# Side-chain edits in a minibinder against Cas2

The target was the bacterial CRISPR-associated endoribonuclease Cas2.

Target sequence: MLLISYDISDTKLRTRFAKFLKKFGERLQYSVFEIRNSERVLINIETQIKQYFEKKFSQNDSIIIFHMSAHCKITRYGFAKNQETDLLIL

Starting binder: GKKPRDFAEKNIKLLEKNMDFLEEVIAEALGAPREVVREMLEKSLEFLKKNRKKIKKEIKRRISKREGGKEYTLDVTLTKNGNIIEFTVEAN

Predicted structure:
């Protein structure tokens, strides 16, 4: 899962960035998106931000990216269940 | 360059501005106590503020907190240009 917050000053770039994120996720607030997708797609989104969009940002533009592991397994302390819940998809 | 340090300050301000909302969403997504998420974000913020003027390449830090038999980790990365702050957050 990605959580992305941004402050992009140029209106055309901001709109284009928001449209890009909207293809893959949901807007939670004006400039905050939540993206739930396959890890491969999430990595591709991060790559496009870093290699395409970042080159277009001004010195006033800010982006925060959270890459979060969804926890969906039983606790390993209650059973000594272990590494299956360590799936960090990077 | 002098301009990358200015960018880092804007990224830090964006994190500060959205801290409460980000804490809530992250805590819900991880099934983590809000206090644990808040502490990790505050520590990452302190790290970024302390190191923003030393950026000659990207800076990185890992923050760990154990709570309720789980281990939470937050890796923070600030890019060389200061436009992007990246976090990798996991619950184990």
């Amino acid at each position: 899962m990605l959580l992305i917050s941004y402050d992009i000053s140029d209106t055309k770039l901001r709109t284009r960035f928001a449209k890009f994120l909207k293809k893959f996720g949901e807007r939670l607030q004006y400039s905050v998106f939540e993206i739930r997708n396959s890890e491969r797609v999430l990595i591709n989104i991060e790559t496009q931000i870093k290699q395409y969009f970042e080159k277009k940002f001004s010195q006033n533009d800010s982006i925060i990216i959270f890459h979060m592991s969804a926890h969906c397994k039983i606790t390993r302390y209650g059973f000594a269940k272990n590494q299956e819940t360590d799936l960090l998809i990077l | 360059g002098k301009k990358p340090r200015d960018f880092a300050e804007k990224n830090i301000k964006l994190l500060e501005k959205n801290m409460d909302f980000l804490e809530e969403v992250i805590a819900e997504a991880l099934g983590a106590p809000r206090e644990v998420v808040r502490e990790m974000l505050e520590k990452s913020l302190e790290f970024l503020k302390k190191n923003r003027k030393k950026i000659k390449k990207e800076i990185k830090r890992r923050i760990s907190k154990r709570e309720g038999g789980k281990e939470y980790t937050l890796d923070v990365t600030l890019t060389k240009n200061g436009n992007i702050i990246e976090f990798t957050v996991e619950a184990n």

All structures and outcomes here were predicted by computation, not measured.

## 1. L22→F

L22→F, in the binder's first helix, was predicted to stabilize the complex. Leucine had packed against target L3 and F66; phenylalanine kept both and also reached S5 and I64. The larger ring probably covered this mostly nonpolar face of the target's strands more completely. The edit was carried forward.

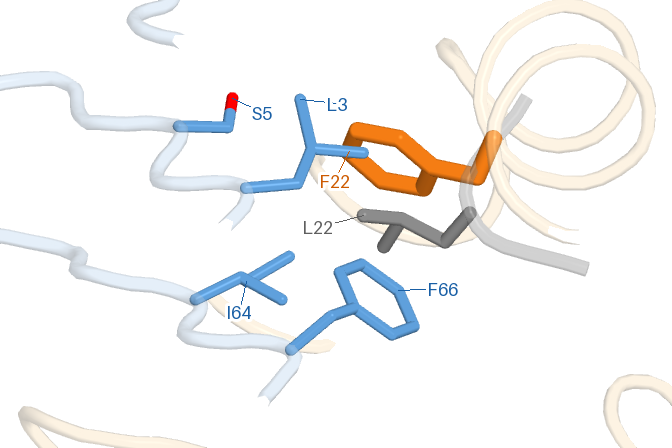
L22→F with target L3, S5, I64 and F66, showing the old side chain in gray, the new one in orange and target residues in blue. In every panel, a dashed line is a polar contact in that particular model; only those that persist from model to model count as bonds in the text.

## 2. N11→A/I84→T

With N11→A/I84→T, predicted affinity was far lower than for the best design so far. No reliable binding arrangement emerged. In the binder's first helix, N11 had hydrogen-bonded to target S62 and the I63 backbone, while I84, in its third strand, had rested against target E54. Both side chains shrank, and their effects could not be separated.

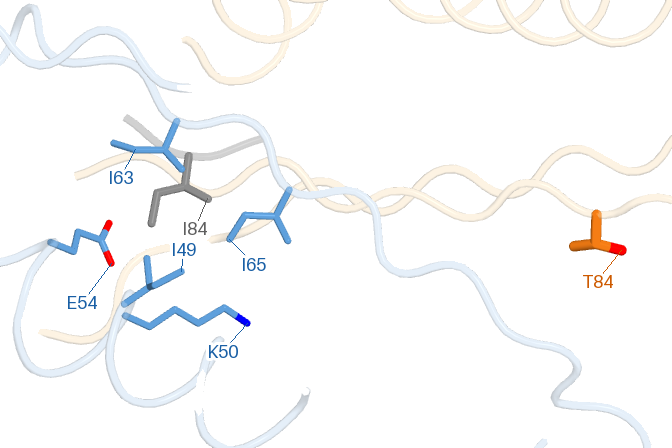
I84→T, overlaid on the earlier pose, with target I49, K50, E54, I63 and I65.

## 3. I84→H/F87→R

I84→H/F87→R, both in the binder's third strand, had a strongly negative predicted effect. Histidine still touched target E54, but arginine gave up the phenylalanine's packing on target I64 and F66 and its backbone pairing with H67. A charge plausibly suited that nonpolar patch poorly, although histidine may have shared the blame.

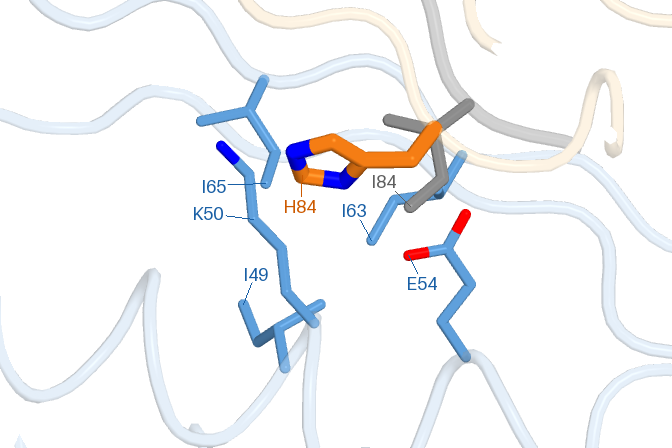
I84→H with target I49, K50, E54, I63 and I65.

## 4. L15→R

L15→R, in the first helix, was expected to reduce affinity sharply. Arginine touched target I64 as leucine had, while a few contacts elsewhere disappeared. The likely cost was bringing a charged group, which needs water or polar partners, up against a hydrophobic surface.

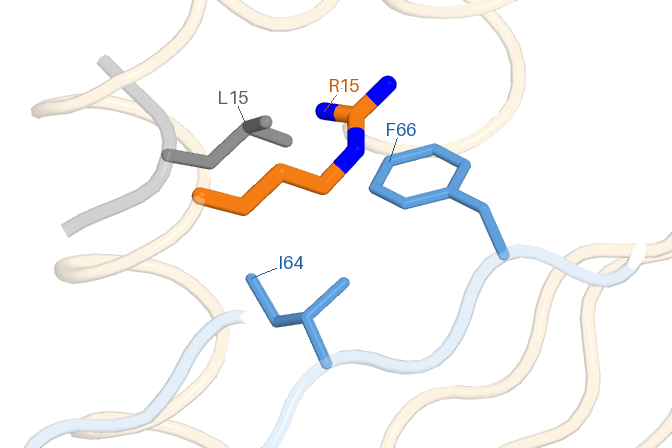
L15→R beside target I64 and F66.

## 5. A29→Y

A29→Y left predicted affinity about the same. Farther along the first helix, tyrosine kept alanine's contacts with target M1 and M68 and added R36, while binder K10 lost its salt bridge to target D7. There was apparently room for a ring but no net benefit, and alanine stayed.

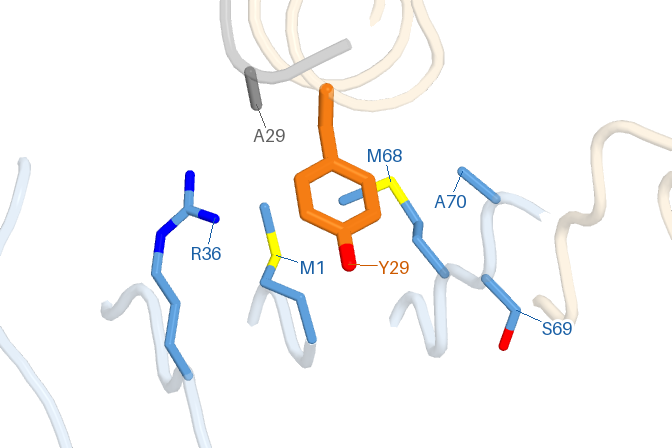
A29→Y with target M1, R36, M68, S69 and A70.

## 6. N83→L

N83→L was predicted to destabilize the complex severely. From the loop before the binder's third strand, asparagine had packed on target F57 and hydrogen-bonded to the backbone of S58 and D61. Leucine, whose side chain cannot make such bonds, lay against target I64 instead, and the binder shifted. The amide had probably helped anchor it to the target's loop.

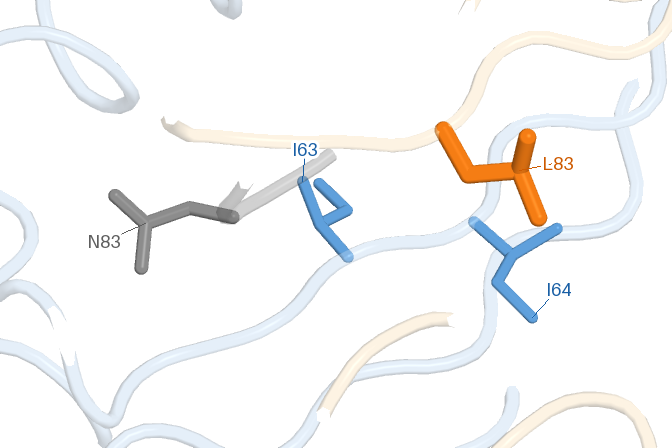
N83→L with target I63 and I64, the old binder overlaid on the new pose.

## 7. V89→I

The predicted effect of V89→I was neutral. Both residues continued the third strand's backbone pairing with target H67 and S69 and packed on M68, so the extra carbon found no new partner. Binder K10 lost its bonds to target D7 and N60 without an evident penalty. Valine was retained.

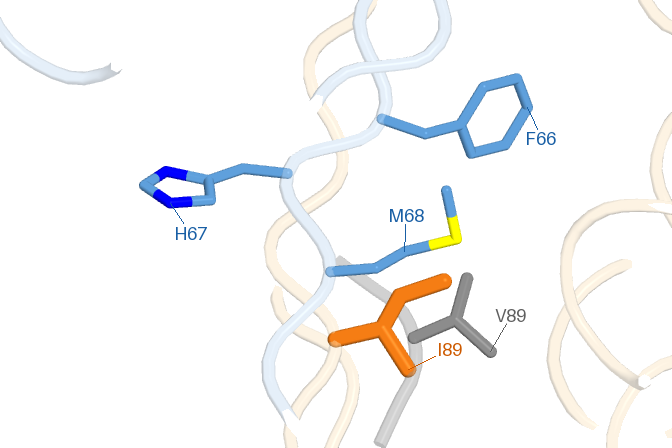
V89→I with target F66, H67 and M68.

## 8. L14→F/F22→L

L14→F/F22→L was expected to reduce affinity greatly. The complex had no dependable pose. In the first helix, L14 had fitted against target Y6, S62 and I64, and F22 against L3, S5, I64 and F66. Because leucine at 22 merely restored the starting residue, which had supported a pose, the result suggested that a rigid ring fitted badly at 14.

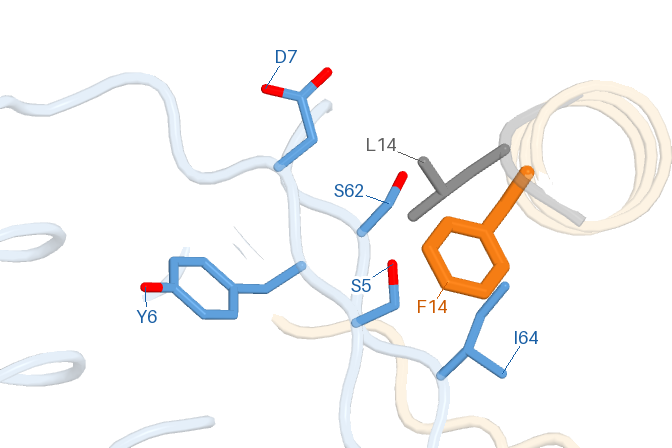
L14→F, overlaid on the earlier pose, with target S5, Y6, D7, S62 and I64.

## 9. F87→L

Predicted affinity was lower with F87→L. Leucine preserved the backbone bonds to target I65 and H67 and the packing on F66, but no longer reached I64. Hydrophobic character alone seemed insufficient without the ring's shape and reach.

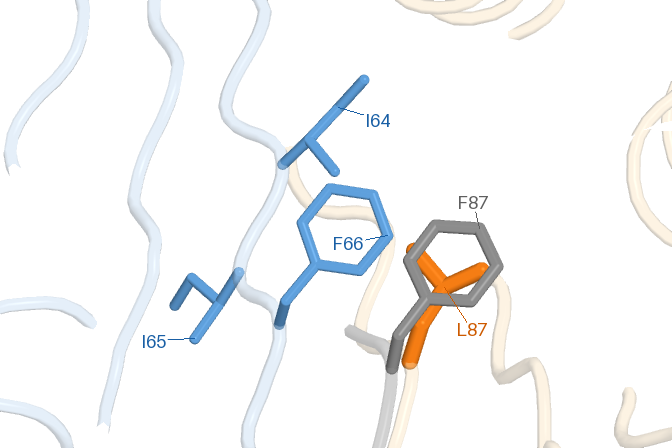
F87→L with target I64, I65 and F66.

## 10. K10→L

For K10→L, in the first helix, the predicted effect was strongly negative. Lysine had formed a salt bridge with target D7 and a hydrogen bond to the N60 backbone. Leucine only packed on N60, and neighboring binder N11 lost its hold on target S62. A nonpolar group probably suited this polar patch poorly, though the lysine's two bonds had also lapsed harmlessly in variant 7.

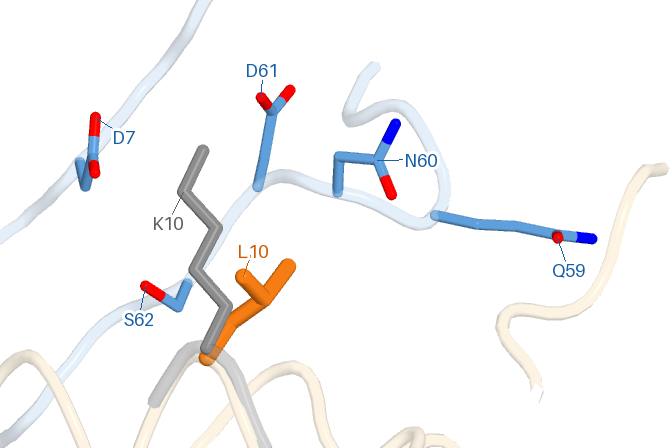
K10→L with target D7, Q59, N60, D61 and S62.

## 11. F87→W

F87→W was predicted to destabilize the complex markedly. Tryptophan kept the strand pairing and the contact with target F66, yet it lost target I64, as did binder L15 and F22. The bulkier ring may have disrupted the cluster around that isoleucine. With both a smaller and a larger residue faring worse, phenylalanine appeared to be a close fit.

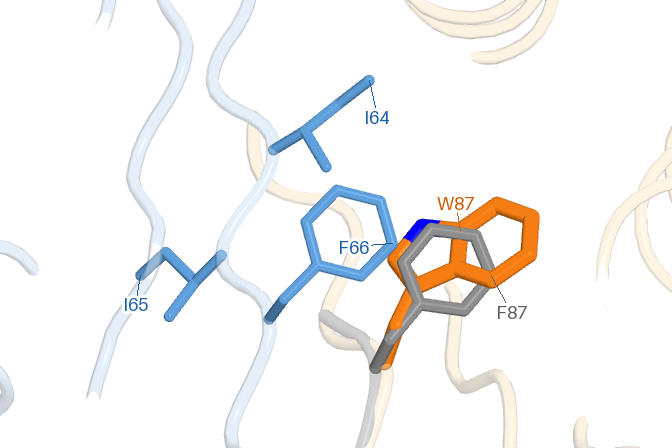
F87→W with target I64, I65 and F66.

## 12. L14→K/F87→L

L14→K/F87→L was expected to reduce affinity. Lysine traded leucine's packing on target Y6, S62 and I64 for a hydrogen bond to the Y6 backbone, and L87 again missed I64. F87→L alone had produced a similar decline, so the flexible lysine offered no rescue, and any cost of its own was unclear.

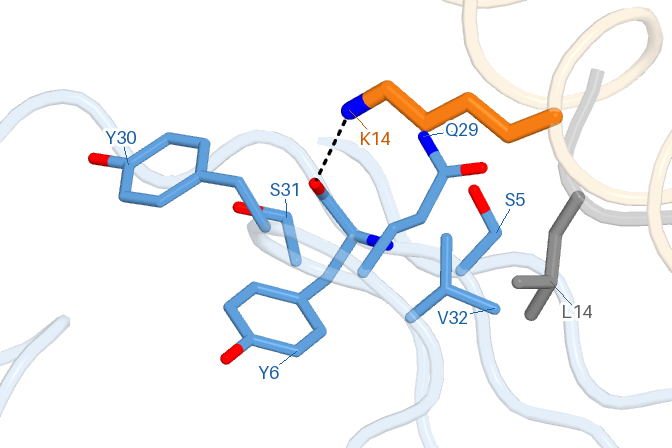
L14→K with target S5, Y6, Q29, Y30, S31 and V32, the old binder overlaid on the new pose.

## 13. L15→N/N83→S

Predicted affinity was much lower for L15→N/N83→S. No convincing pose was found. One edit put a polar amide where binder L15 had met target I64; the other shortened the side chain that had bonded to the backbone of target S58 and D61. Both positions had been sensitive on their own, and either edit could have been responsible.

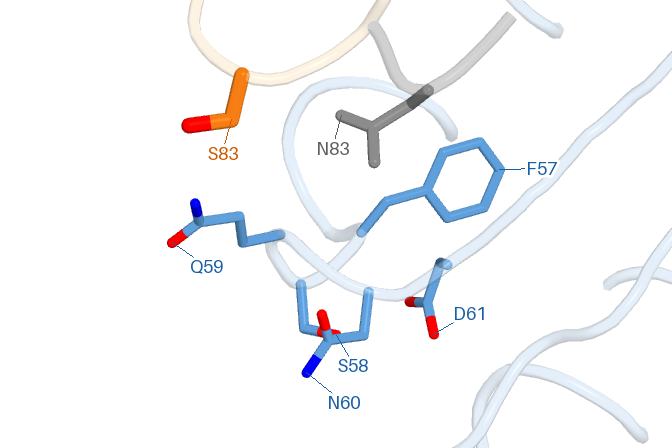
N83→S, overlaid on the earlier pose, with target F57, S58, Q59, N60 and D61.

## 14. K10→Q/L30→Q

K10→Q/L30→Q, both in the first helix, had a large negative predicted effect. Like leucine before it, Q10 packed on target N60 without reproducing lysine's polar bonds, and binder N11 again lost target S62. Q30 gave up leucine's packing on target M68. Losing the charge, the hydrophobic contact or both could have explained the result.

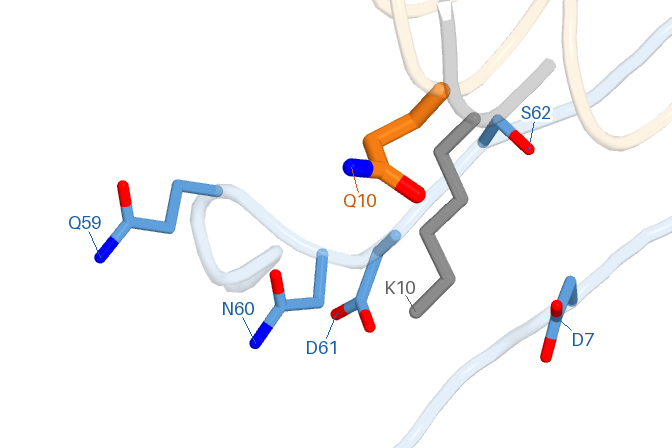
K10→Q with target D7, Q59, N60, D61 and S62.

## 15. T79→R

T79→R was expected to leave affinity essentially unchanged. In a binder loop, threonine had only grazed target E54, and arginine lay near the like charge of target K50. Water may have screened the repulsion at this peripheral site. The edit was not kept.

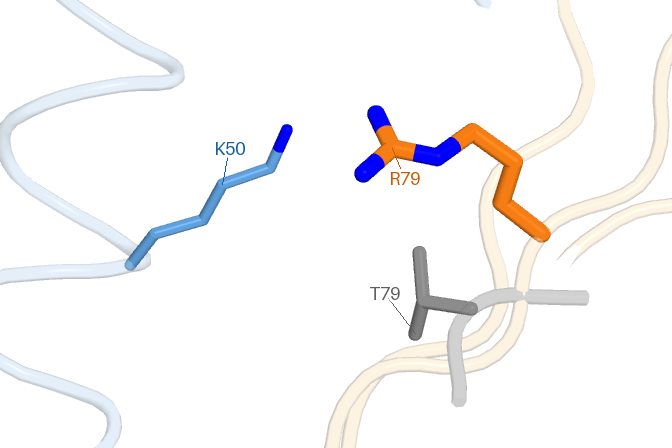
T79→R near target K50, the old binder overlaid on the new pose.

## 16. N11→V

N11→V was predicted to destabilize the complex greatly. Asparagine's contacts with target S62 and the I63 backbone gave way to a glancing touch on I64, and the binder moved. As at position 83, an amide that bonded to the target's backbone seemed to help fix the binder's placement.

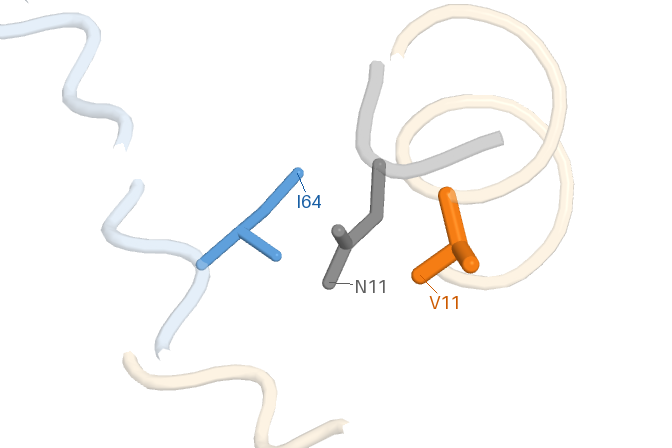
N11→V beside target I64, the old binder overlaid on the new pose.

## 17. F21→Y

The predicted effect of F21→Y, in the first helix, was negative. Tyrosine packed on the same target residues, L28, Q29 and V32, and its hydroxyl gained no hydrogen bond to the target. Binder N11 lost its bond to target I63, but the local contacts did not clearly explain the decline.

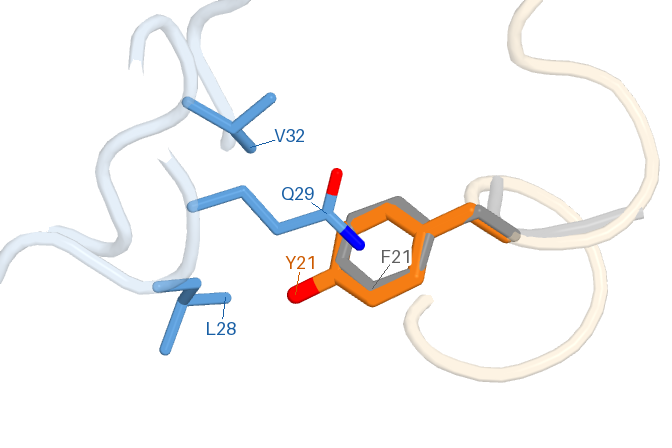
F21→Y with target L28, Q29 and V32.

## 18. F21→Y/E86→Y

With F21→Y/E86→Y, predicted affinity was higher than for the best design so far. In the third strand, glutamate had formed a salt bridge with target K50 but sat near the like charge of E46. Y86 packed on target K50, E54 and I65 and hydrogen-bonded to E54, while Y21 touched Q29 and V32 but no longer L28.

Since F21→Y alone had been unfavorable, the gain probably came from Y86, which replaced mixed electrostatics with broader packing and a hydrogen bond. E86→Y was never tried alone, and both edits were kept.

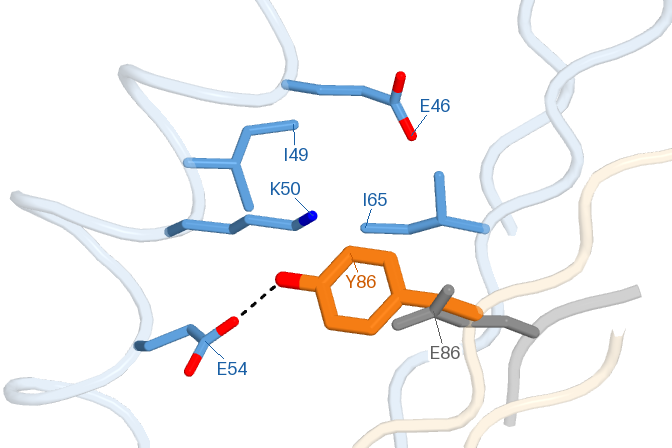
E86→Y with target E46, I49, K50, E54 and I65.

## What the predictions favor

The best design overall carried F21→Y/L22→F/E86→Y, and its predicted affinity was far higher than that of the starting binder.

Final binder: GKKPRDFAEKNIKLLEKNMDYFEEVIAEALGAPREVVREMLEKSLEFLKKNRKKIKKEIKRRISKREGGKEYTLDVTLTKNGNIIYFTVEAN

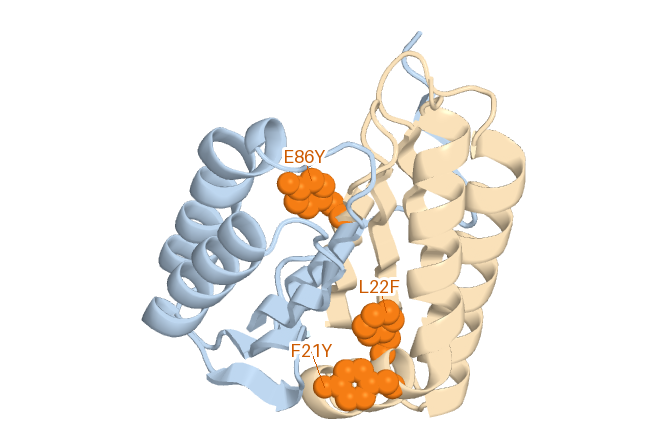
The final complex, with the target in pale blue, the binder in pale orange and side chains that differ from the start as orange spheres.

The predictions favored a binder that paired its third strand with the target's backbone from I63 to H71 and covered target L3, I64 and F66 with well-fitted hydrophobic groups. Phenylalanine served best among the residues tried at binder positions 22 and 87, and leucine at 14 and 15. Beside the target's F57–S62 stretch, the preference turned polar: lysine at binder position 10 and asparagine at 11 and 83. Against the target helix bearing K50 and E54, tyrosine at binder position 86 appeared preferable to glutamate.

Binder positions 29, 79 and 89 tolerated the edits tried without benefiting. The changes to avoid were charge against the hydrophobic patch, nonpolar replacements at 10, 11 or 83, a ring at 14, leucine or tryptophan at 87, and tyrosine at 21 on its own.